This case study concerns a bacterial VOC domain-containing protein, the target, and a 70-residue minibinder.

Target sequence: MAVTRIVSDLSSSSLEAAQRFYTEVLGLEVVMDHGWIVTLASPTDPSSQISVMTHDAHAPVVPDVSVEVDDLDAAYEAAVQRGDTIVYPVTEEPWGVRRFFAADPDGHVINILSHRREQ

Starting binder, the first baseline: SNPPDWSLEEHLAYMRESLEKFERGEMSLEEMEEVIKYYTGGQPYSDYTPLEIVAILLEMKRAYRERAAQ

In silico complex, binder last:
Amino acid sequence: MAVTRIVSDLSSSSLEAAQRFYTEVLGLEVVMDHGWIVTLASPTDPSSQISVMTHDAHAPVVPDVSVEVDDLDAAYEAAVQRGDTIVYPVTEEPWGVRRFFAADPDGHVINILSHRREQ
Amino acid sequence: SNPPDWSLEEHLAYMRESLEKFERGEMSLEEMEEVIKYYTGGQPYSDYTPLEIVAILLEMKRAYRERAAQ
Repeated sequence: MAVTRIVSDLSSSSLEAAQRFYTEVLGLEVVMDHGWIVTLASPTDPSSQISVMTHDAHAPVVPDVSVEVDDLDAAYEAAVQRGDTIVYPVTEEPWGVRRFFAADPDGHVINILSHRREQ
Repeated sequence: SNPPDWSLEEHLAYMRESLEKFERGEMSLEEMEEVIKYYTGGQPYSDYTPLEIVAILLEMKRAYRERAAQ
């Protein structure tokens, strides 16, 4: 199991204003925009990303950090074996993503996700 | 618009082909802009766009800016 991406998730009351800050101050570019979440990435390093969101479309809370892994089931098993709090159960989101939320020991909400690749 | 049942590999192949056509002058700025818009918002059910898609999307945006600046 390997982590392939870590993305900070920031709450925002205005996605437009936040987007302007990151594009104008840091030169980041929008690479995902679902209306409720905007993810911005470095044009020279695609894995250098930050997300701003007003809410999470499906989960009950906005996570603090999103972590992409190549083996979601291994991460989930480890969290369960540790007795960590599962904030949002393993969910196969509509086509292409599986994820769950866990709380770290300080109560930070971590969105752990993987992209389903075609078999 | 892309078929909703494409695999990740099929999306990547389409994006690479689109970028090649654009660089050859076989796609307009508007046509490339529509492809960029699709992939920026084209997975409403996904938490995060697959990193492979992000990488080529950034290449497409760079190519778009370079031609638009001419």

All structures and binding outcomes described here are computed; none has been measured in an experiment.

## Step 1: positions 5, 48, 52 and 57

The replacements are glutamate in place of Asp5, asparagine in place of Tyr48, glutamine in place of Glu52 and glutamate in place of Leu57. In the binder's loops, Asp5 only grazes the target's Trp95, while Tyr48 packs against Val7, Ser51 and Ser66, hydrogen-bonds through its side chain to Asp9, Ser51 and Ser66, and bonds through its backbone to His115. On helix 3, Glu52 forms a salt bridge with the target's Arg117 and Leu57 lies on Val31.

In silico, this set of replacements should lower affinity for the target, so the baseline stands. Asn48 keeps the backbone bond but otherwise meets only Arg5 and Leu113. Gln52 and Glu5 hold nothing steadily, and Glu57 stays on Val31. The likely cost is the lost polar and charged contacts of Tyr48 and Glu52, though the set cannot separate them.

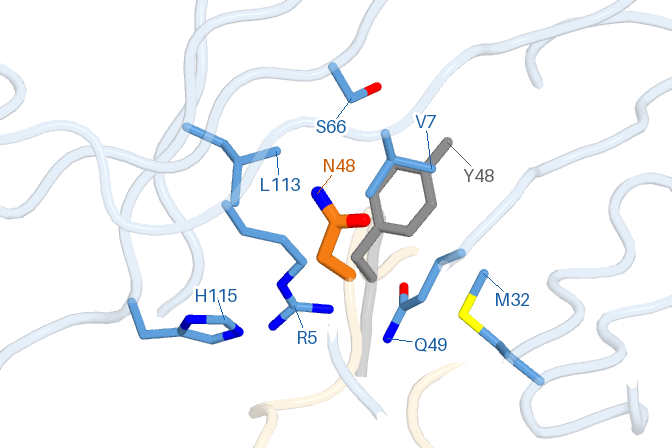
Asparagine in place of Tyr48 near the target's Arg5, Val7, Ser66, Leu113 and His115; old side chain gray, new one orange, target residues blue. Each close-up shows one of several predicted models, with close polar atoms joined by dashes; the discussion ignores those that don't recur across predictions.

## Step 2: positions 41, 45, 47 and 49

Threonine in place of Gly41, serine in place of Tyr45, threonine in place of Asp47 and leucine in place of Thr49 are made together. Gly41, at the end of helix 2, brushes the target's Asp33 and His34. In the following loop, Tyr45 has no steady contact, Asp47 packs on Val97, and Thr49 offers a backbone hydrogen bond to Arg5.

Once this variant is considered, binding to the target is expected to increase relative to the baseline, and all four replacements are carried forward. Leu49 keeps the bond to Arg5 and adds packing on Met32 and Trp95. Thr47 makes a backbone bond to Glu93, Ser45 bonds to His58, and Thr41 packs on Asp33. The binder's His11, Pro50 and Ile53 also close on Trp95. The added nonpolar surface of Leu49 probably helps, but its share is not isolated.

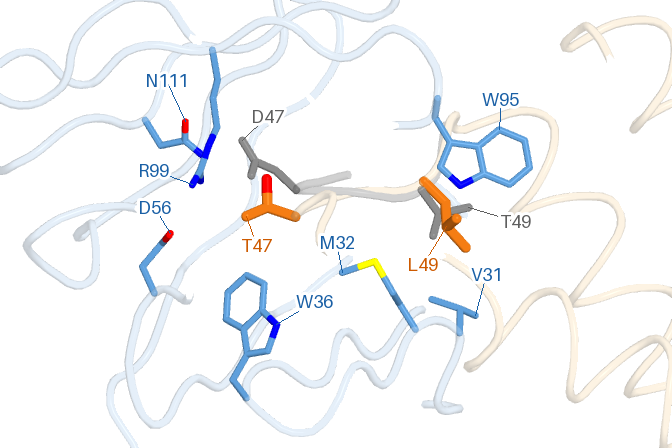
Threonine in place of Asp47 and leucine in place of Thr49, with the target's Met32, Trp36, Trp95 and Arg99.

## Step 3: positions 49, 55 and 61

Here glutamine takes the place of Leu49, isoleucine that of Ala55 and tyrosine that of Lys61. Leu49 has the contacts just described. On helix 3, Ala55 packs on the target's Pro46 and Lys61 on Glu29.

The variant's predicted grip on the target is far looser than before, and the baseline is kept. Gln49 retains the backbone bond to Arg5 and reaches the backbone of Val31, but leaves Met32 and Trp95. Ile55 stays on Pro46, while Tyr61 exchanges Glu29 for the backbone of Val30. A polar side chain seems a poor substitute for leucine against these nonpolar neighbors.

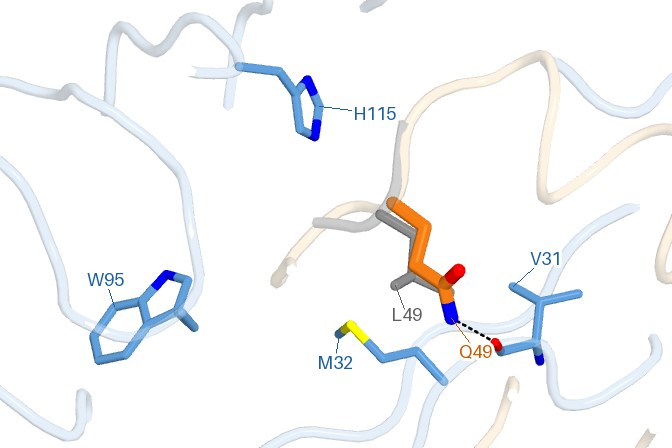
Glutamine in place of Leu49, beside the target's Val31, Met32, Trp95 and His115.

## Step 4: positions 47, 49 and 50

The replacements are leucine in place of Thr47, lysine in place of Leu49 and glutamate in place of Pro50. Thr47 holds Glu93 through its backbone, Leu49 covers Met32 and Trp95, and Pro50 packs on the target's Trp95 and His115.

Set against the baseline, the variant is predicted to bind less well, and it is set aside. Leu47 finds no steady partner. Lys49 keeps Arg5 and Met32 but not Trp95. Glu50 gains a salt bridge with Arg117, yet sits near the like-charged Glu68. The shared loss of contact with Trp95 may outweigh the new charge pair.

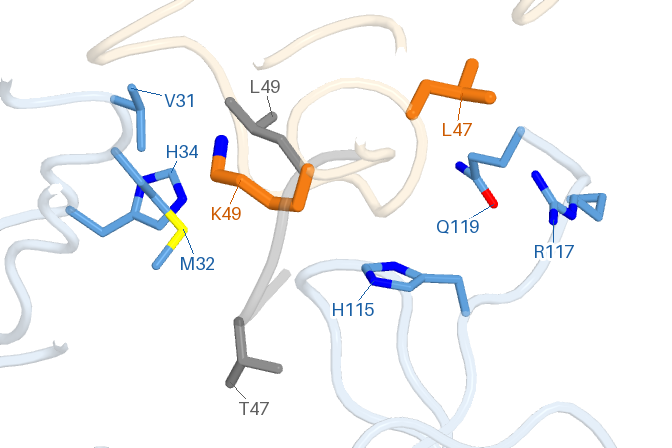
Leucine in place of Thr47 and lysine in place of Leu49, with the old binder laid onto the new pose, near the target's Met32, His34, His115 and Arg117.

## Step 5: positions 4, 46, 48 and 65

Glutamate in place of Pro4, proline in place of Ser46, valine in place of Tyr48 and lysine in place of Arg65 come next. Pro4 touches nothing steadily, and Ser46 packs on the target's Pro94. Tyr48 still has its broad packing, side-chain bonds and backbone bond to His115. Arg65, on helix 3, pairs with Glu29.

In silico, this set should raise affinity for the target, and it becomes the baseline. Pro46 now packs on Glu93, Pro94, Trp95 and Val97. Val48 keeps only Leu113 and the backbone bond, Lys65 preserves the salt bridge, and Glu4 stays free. Leu8 of the binder also reaches Trp95. Proline's wider packing may compensate for what tyrosine gave up.

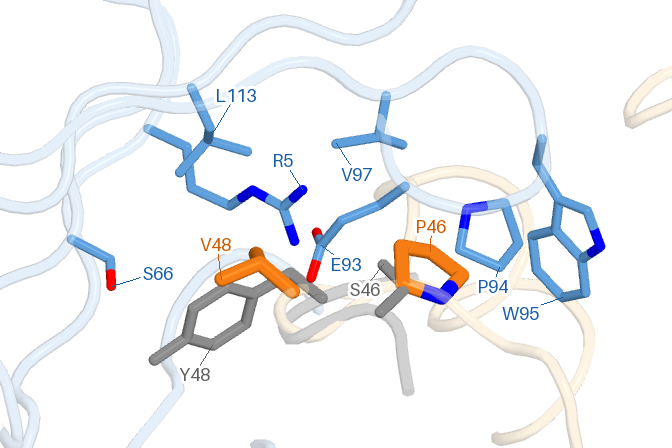
Valine in place of Tyr48 and proline in place of Ser46, with the target's Glu93, Pro94, Trp95, Val97 and Leu113.

## Step 6: positions 41, 44, 47 and 48

This step places glutamine in place of Thr41, tyrosine in place of Pro44, arginine in place of Thr47 and glutamate in place of Val48. Thr41 bonds through its backbone to His34, and Pro44 packs on Pro94. Thr47 lies on Trp36 and holds Glu93 through both backbone and side chain. Val48 has Leu113 and His115.

Once this variant is considered, binding is expected to decrease strongly relative to the baseline, which remains in place. Arg47 pairs with the target's Asp56 but nears Arg99; Glu48 pairs with Arg99 but loses the backbone bond to His115. Gln41 barely touches the target, Tyr44 has no steady contact, and Leu8 and His11 leave Trp95. Bringing two charges into the interface may cost more than their new pairings return.

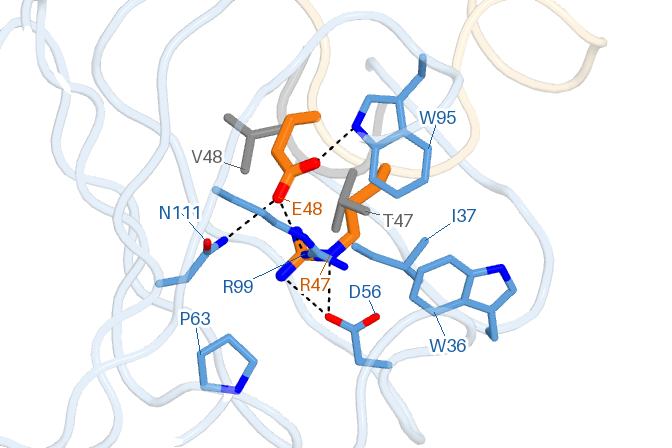
Arginine in place of Thr47 and glutamate in place of Val48, near the target's Trp36, Asp56, Trp95, Arg99 and Asn111.

## Step 7: positions 43, 46, 48 and 58

The replacements are tyrosine in place of Gln43, lysine in place of Pro46, asparagine in place of Val48 and isoleucine in place of Leu58. Gln43 packs on and hydrogen-bonds to His34. Pro46 and Val48 are as in Step 5, and Leu58, on helix 3, packs on the target's Glu29, Val31, Pro43 and Pro46.

The variant's predicted grip is much looser than before, and nothing is carried forward. Tyr43 only skims His34, and Lys46 keeps Trp95 but drops Glu93, Pro94 and Val97. Asn48 holds the same contacts as valine, and Ile58 loses only Glu29. Lost packing at position 46 is a plausible contributor.

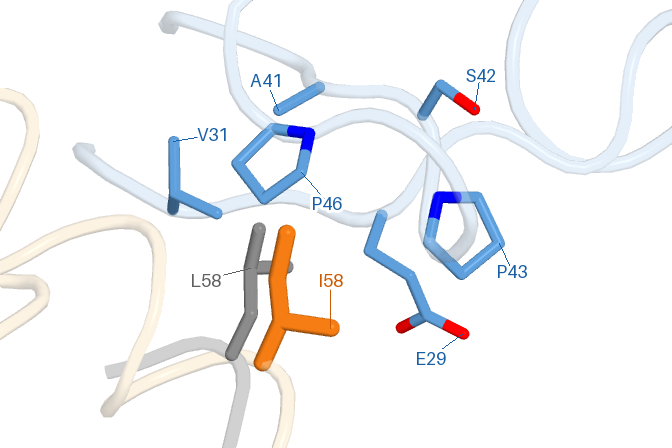
Isoleucine in place of Leu58, among the target's Glu29, Val31, Pro43 and Pro46.

## Step 8: positions 40, 42 and 44

Isoleucine in place of Thr40, phenylalanine in place of Gly42 and lysine in place of Pro44 are tried together. Thr40, on helix 2, packs on Met32 and shares a backbone-to-backbone hydrogen bond with Asp33. Gly42 grazes His34, and Pro44 packs on Pro94.

Set against the baseline, this variant is predicted to bind better, and its three replacements are kept. Ile40 retains the old contacts and adds Val30 and Val31. Phe42 packs on the target's Trp95 and bonds through its backbone to His34, while Lys44 makes only slight contact. The larger nonpolar side chains at 40 and 42 likely suit this surface, although their effects are not separated.

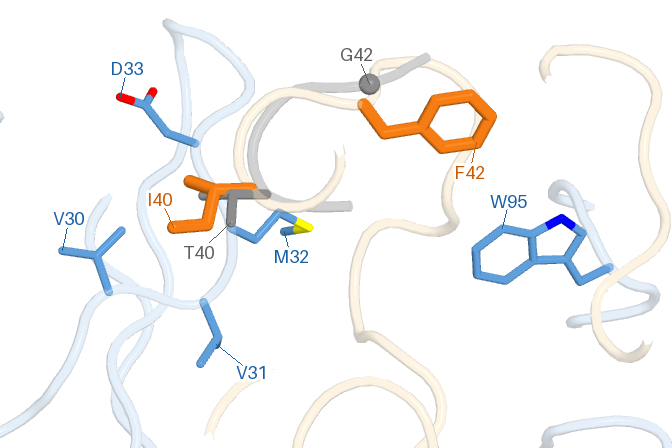
Isoleucine in place of Thr40 and phenylalanine in place of Gly42, with the target's Val30, Val31, Met32, Asp33 and Trp95.

## Step 9: positions 3, 40, 46 and 47

Arginine in place of Pro3, threonine in place of Ile40, asparagine in place of Pro46 and isoleucine in place of Thr47 form the next set. Pro3 is free of the target. Ile40 has its new valine contacts, Pro46 packs on Glu93, Trp95 and Val97, and Thr47 still holds Glu93 and Trp36.

In silico, the set should lower affinity for the target by a wide margin, so the baseline stays. Thr40 retreats to Met32 and the Asp33 bond. Asn46 bonds to Glu93 but leaves Trp95 and Val97. Ile47 packs on Ile37, Met53, Pro63 and Arg99 without either bond to Glu93, and Arg3 stays free. Reduced nonpolar packing at 40 and 46 may explain part of the drop.

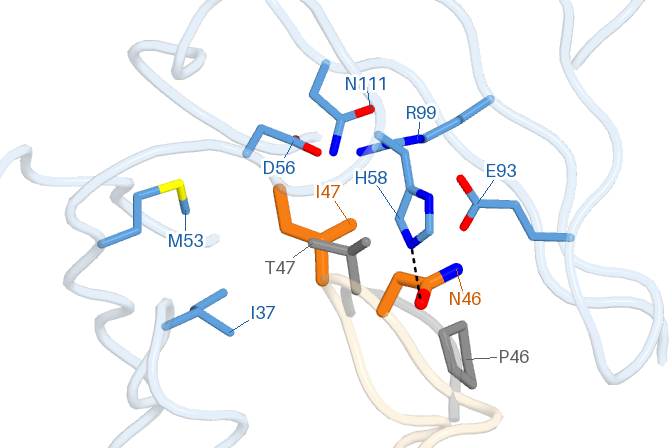
Isoleucine in place of Thr47 and asparagine in place of Pro46, near the target's Ile37, Met53, Glu93 and Arg99.

## Step 10: positions 9, 41, 57 and 58

Valine replaces Glu9, glutamate Thr41, phenylalanine Leu57 and lysine Leu58. Glu9, on helix 1, lies near the like-charged Glu118 of the target. Thr41 skims Asp33, Leu57 packs on Val31, and Leu58 has its four-residue contact.

Once the variant is considered, binding is expected to fall far below the baseline, which is retained. Val9 packs on Gln119, Glu41 still skims Asp33, and Phe57 barely meets Val31. Lys58 reaches the backbone of Pro43 but loses Glu29, Val31 and the target's Pro46. Ile40 also loses its packing. A charged lysine is probably ill-suited to leucine's largely nonpolar setting.

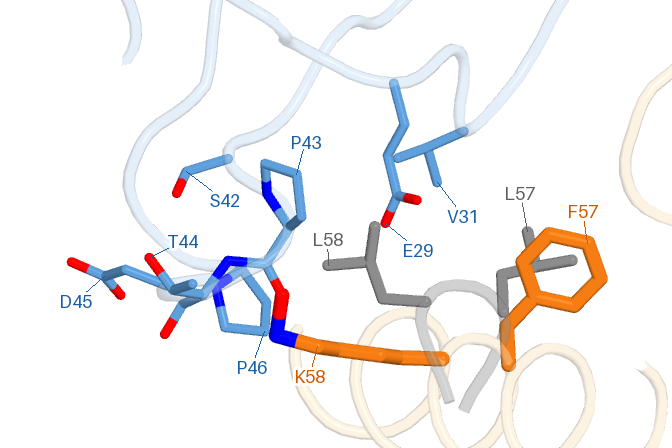
Lysine in place of Leu58 and phenylalanine in place of Leu57, with the target's Glu29, Val31, Pro43 and Pro46.

## Step 11: positions 8, 9, 40 and 65

The replacements are glutamate in place of Leu8, asparagine in place of Glu9, leucine in place of Ile40 and aspartate in place of Lys65. Leu8 packs on Trp95, Glu9 faces Glu118, Ile40 covers Val30, Val31 and Met32, and Lys65 pairs with Glu29.

The predicted grip on the target is far looser than before, and the set is dropped. Glu8 still touches Trp95, Asn9 has no steady contact, and Leu40 loses Met32 alone. Asp65 now sits near Glu29 with the same charge. Swapping that attraction for repulsion is a likely penalty, but not an isolated one.

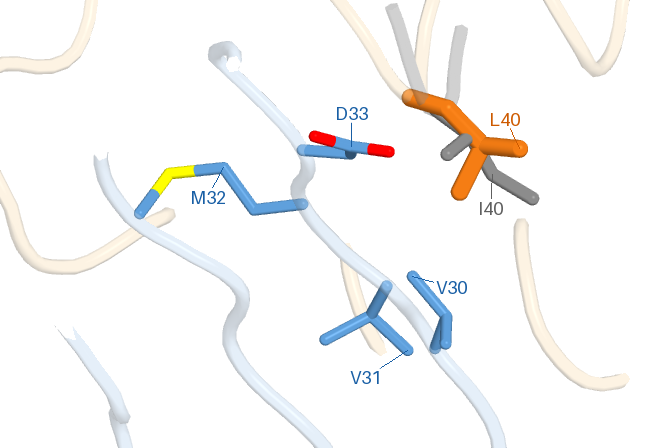
Leucine in place of Ile40, beside the target's Val30, Val31, Met32 and Asp33.

## Step 12: positions 7, 40 and 58

Valine in place of Ser7, tyrosine in place of Ile40 and aspartate in place of Leu58 are combined. Ser7 grazes Trp95; Ile40 and Leu58 keep their established packing.

Set against the baseline, the variant is predicted to bind far less well, and the baseline holds. The model cannot place this variant reliably, so no new contacts can be described. A charged aspartate where leucine met mostly nonpolar surface may contribute.

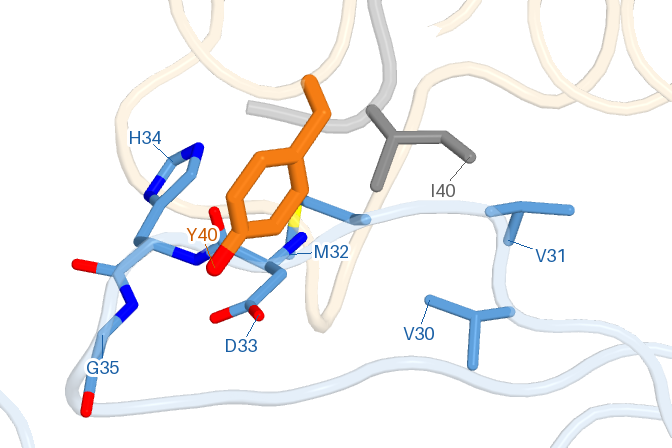
Tyrosine in place of Ile40, with the variant laid onto the earlier design's pose, near the target's Val30, Val31, Met32 and Asp33.

## Step 13: positions 7, 45 and 58

Tryptophan in place of Ser7, valine in place of Ser45 and tyrosine in place of Leu58 follow. Ser7 and Leu58 are as before, while Ser45 hydrogen-bonds to the target's His34 and packs on Trp95.

In silico, these replacements should lower affinity for the target greatly, and none is kept. Again the variant has no dependable placement. Valine cannot form serine's side-chain hydrogen bond, which may matter, but the combined result leaves the cause open.

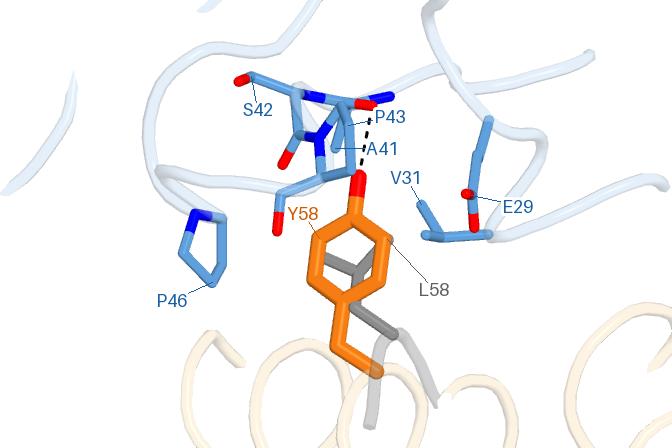
Tyrosine in place of Leu58, around the target's Glu29, Val31, Pro43 and Pro46.

## Step 14: positions 43, 48, 49 and 52

Leucine in place of Gln43, leucine in place of Val48, tyrosine in place of Leu49 and arginine in place of Glu52 are introduced. Gln43 packs on His34, Val48 on Leu113, and Leu49 on Val31 and Met32; the last two also keep their backbone bonds. Glu52 has no steady partner.

Once this variant is considered, binding is expected to decrease relative to the baseline, which stays. Leu43 moves to Trp95, Leu48 adds Arg5 and Val7, Tyr49 loses Val31, and Arg52 pairs with Glu118. Both backbone bonds survive, but Phe42 loses His34 and Trp95. That loss may offset the gains; the contacts give no clearer answer.

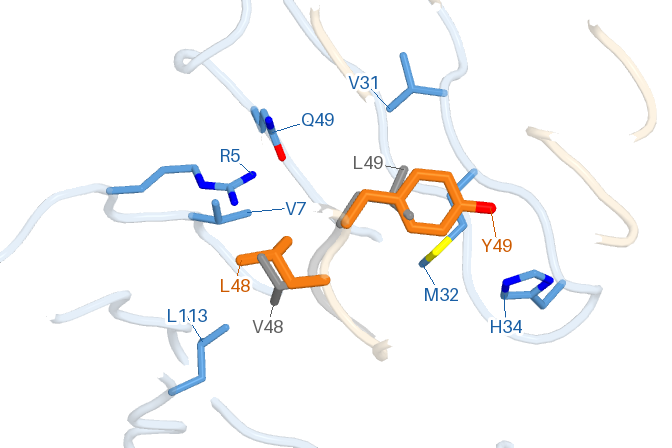
Leucine in place of Val48 and tyrosine in place of Leu49, with the target's Arg5, Val7, Val31, Met32 and Leu113.

## Step 15: positions 8, 40, 46 and 58

This set has phenylalanine in place of Leu8, valine in place of Ile40, glycine in place of Pro46 and methionine in place of Leu58. All four old residues pack on the target as described above.

The variant's predicted grip is much looser than before, and the baseline is unchanged. Phe8 stays on Trp95, and Val40 loses only Val30. Met58 trades the target's Pro46 for Ala41 and Ser42. Gly46 gains a backbone bond to His34 but loses all its packing, as expected of a residue without a side chain, and this may weigh most.

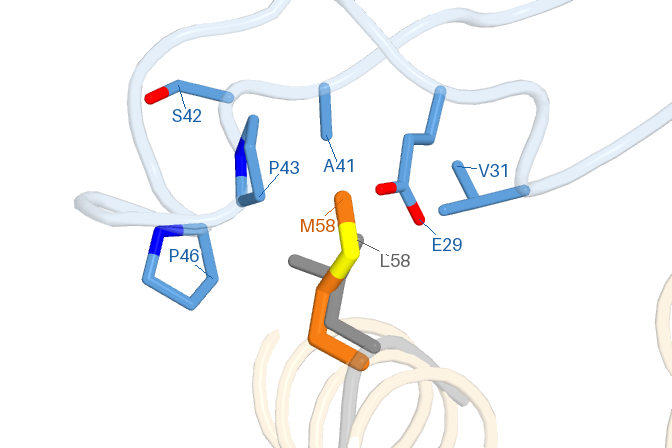
Methionine in place of Leu58, with the target's Glu29, Val31, Ala41, Ser42 and Pro43.

## Step 16: positions 8, 43, 49 and 61

Alanine in place of Leu8, leucine in place of Gln43, asparagine in place of Leu49 and phenylalanine in place of Lys61 are made together. Lys61 packs on and pairs with Glu29 and bonds to the backbone of Val30; the other three keep their earlier contacts.

Set against the baseline, the variant is predicted to bind far less well, and it is not adopted. Its placement is too uncertain to read contacts from. Phenylalanine cannot replace lysine's charge pairing with Glu29, one possible cause among several.

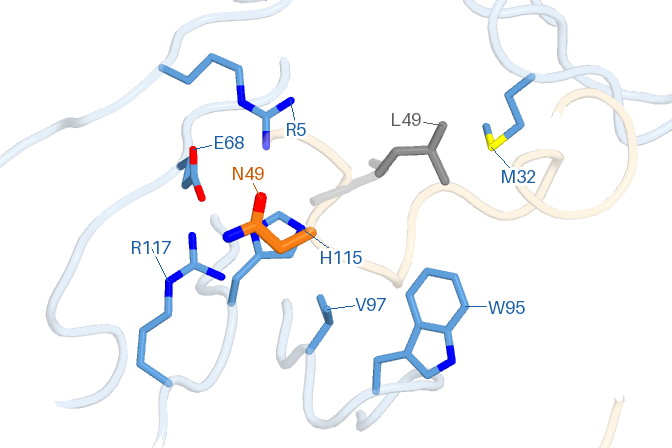
Asparagine in place of Leu49, with the variant laid onto the earlier design's pose, near the target's Arg5, Met32, Trp95 and His115.

## Step 17: positions 40, 41, 44 and 51

The replacements are methionine in place of Ile40, lysine in place of Thr41, glutamine in place of Lys44 and glutamine in place of Leu51. Thr41 and Lys44 make only slight contacts, while Leu51, on helix 3, packs on the target's Arg5, Pro46 and Ser47.

In silico, the set should lower affinity for the target by a wide margin, so the baseline stands. Met40 loses Met32, Gln51 loses Arg5, and positions 41 and 44 still touch only lightly. Thr47 also gives up its backbone bond to Glu93. These changes look small beside the predicted drop, which the contacts do not fully explain.

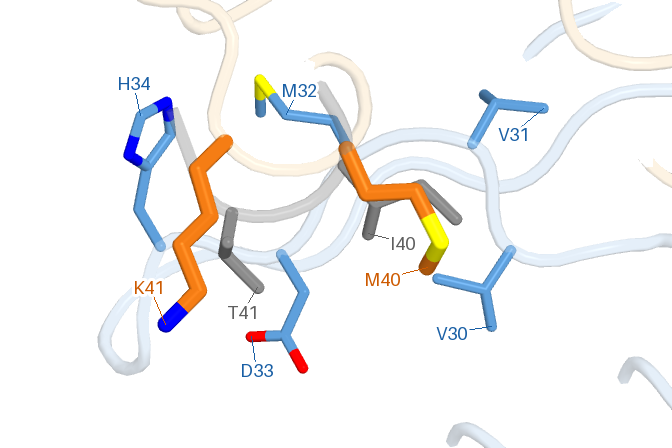
Methionine in place of Ile40 and lysine in place of Thr41, with the target's Val30, Val31, Met32, Asp33 and His34.

## What this target wants from a binder

The best design overall is the one reached in Step 8, combining the replacements of Steps 2, 5 and 8. It is predicted to bind far better than the starting binder.

Final binder: SNPEDWSLEEHLAYMRESLEKFERGEMSLEEMEEVIKYYITFQKSPTVLPLEIVAILLEMKRAYKERAAQ

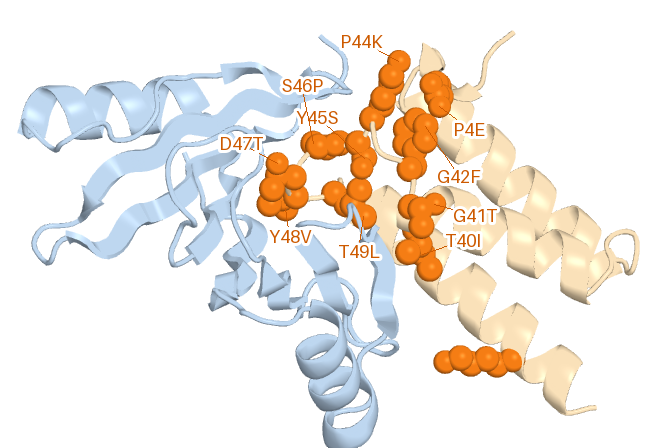
The whole final complex, target pale blue and binder pale orange, with side chains that differ from the start shown as orange spheres.

The predictions favor a nonpolar core flanked by a few well-placed polar contacts. At position 40, isoleucine covers Val30, Val31 and Met32; threonine, leucine, valine, methionine and tyrosine all appear in weaker sets. At 58, leucine is favored over every alternative tried, with lysine and aspartate the least suited chemically. Leucine at 49 and proline at 46 also appear valuable, and polar replacements at either position accompany losses. Phenylalanine at 42 belongs to a favorable set, but no alternative to it was tried afterward.

Around this core, threonine at 47 suits Glu93 and Trp36, and serine at 45 can bond to His34. Position 48 tolerates some variety while its backbone bond to His115 survives, so a small nonpolar residue there is a reasonable choice. Near Glu29, a positive charge is favored at 65, where arginine and lysine both pair with it, and lysine appears useful at 61.

The main things to avoid are charges placed against the nonpolar patch, negative charge near Glu29, and loss of packing around Trp95. A new salt bridge does not guarantee a gain: several weaker variants have one. Because the replacements were always made in groups, these preferences are inferences about positions, not measured contributions of single residues.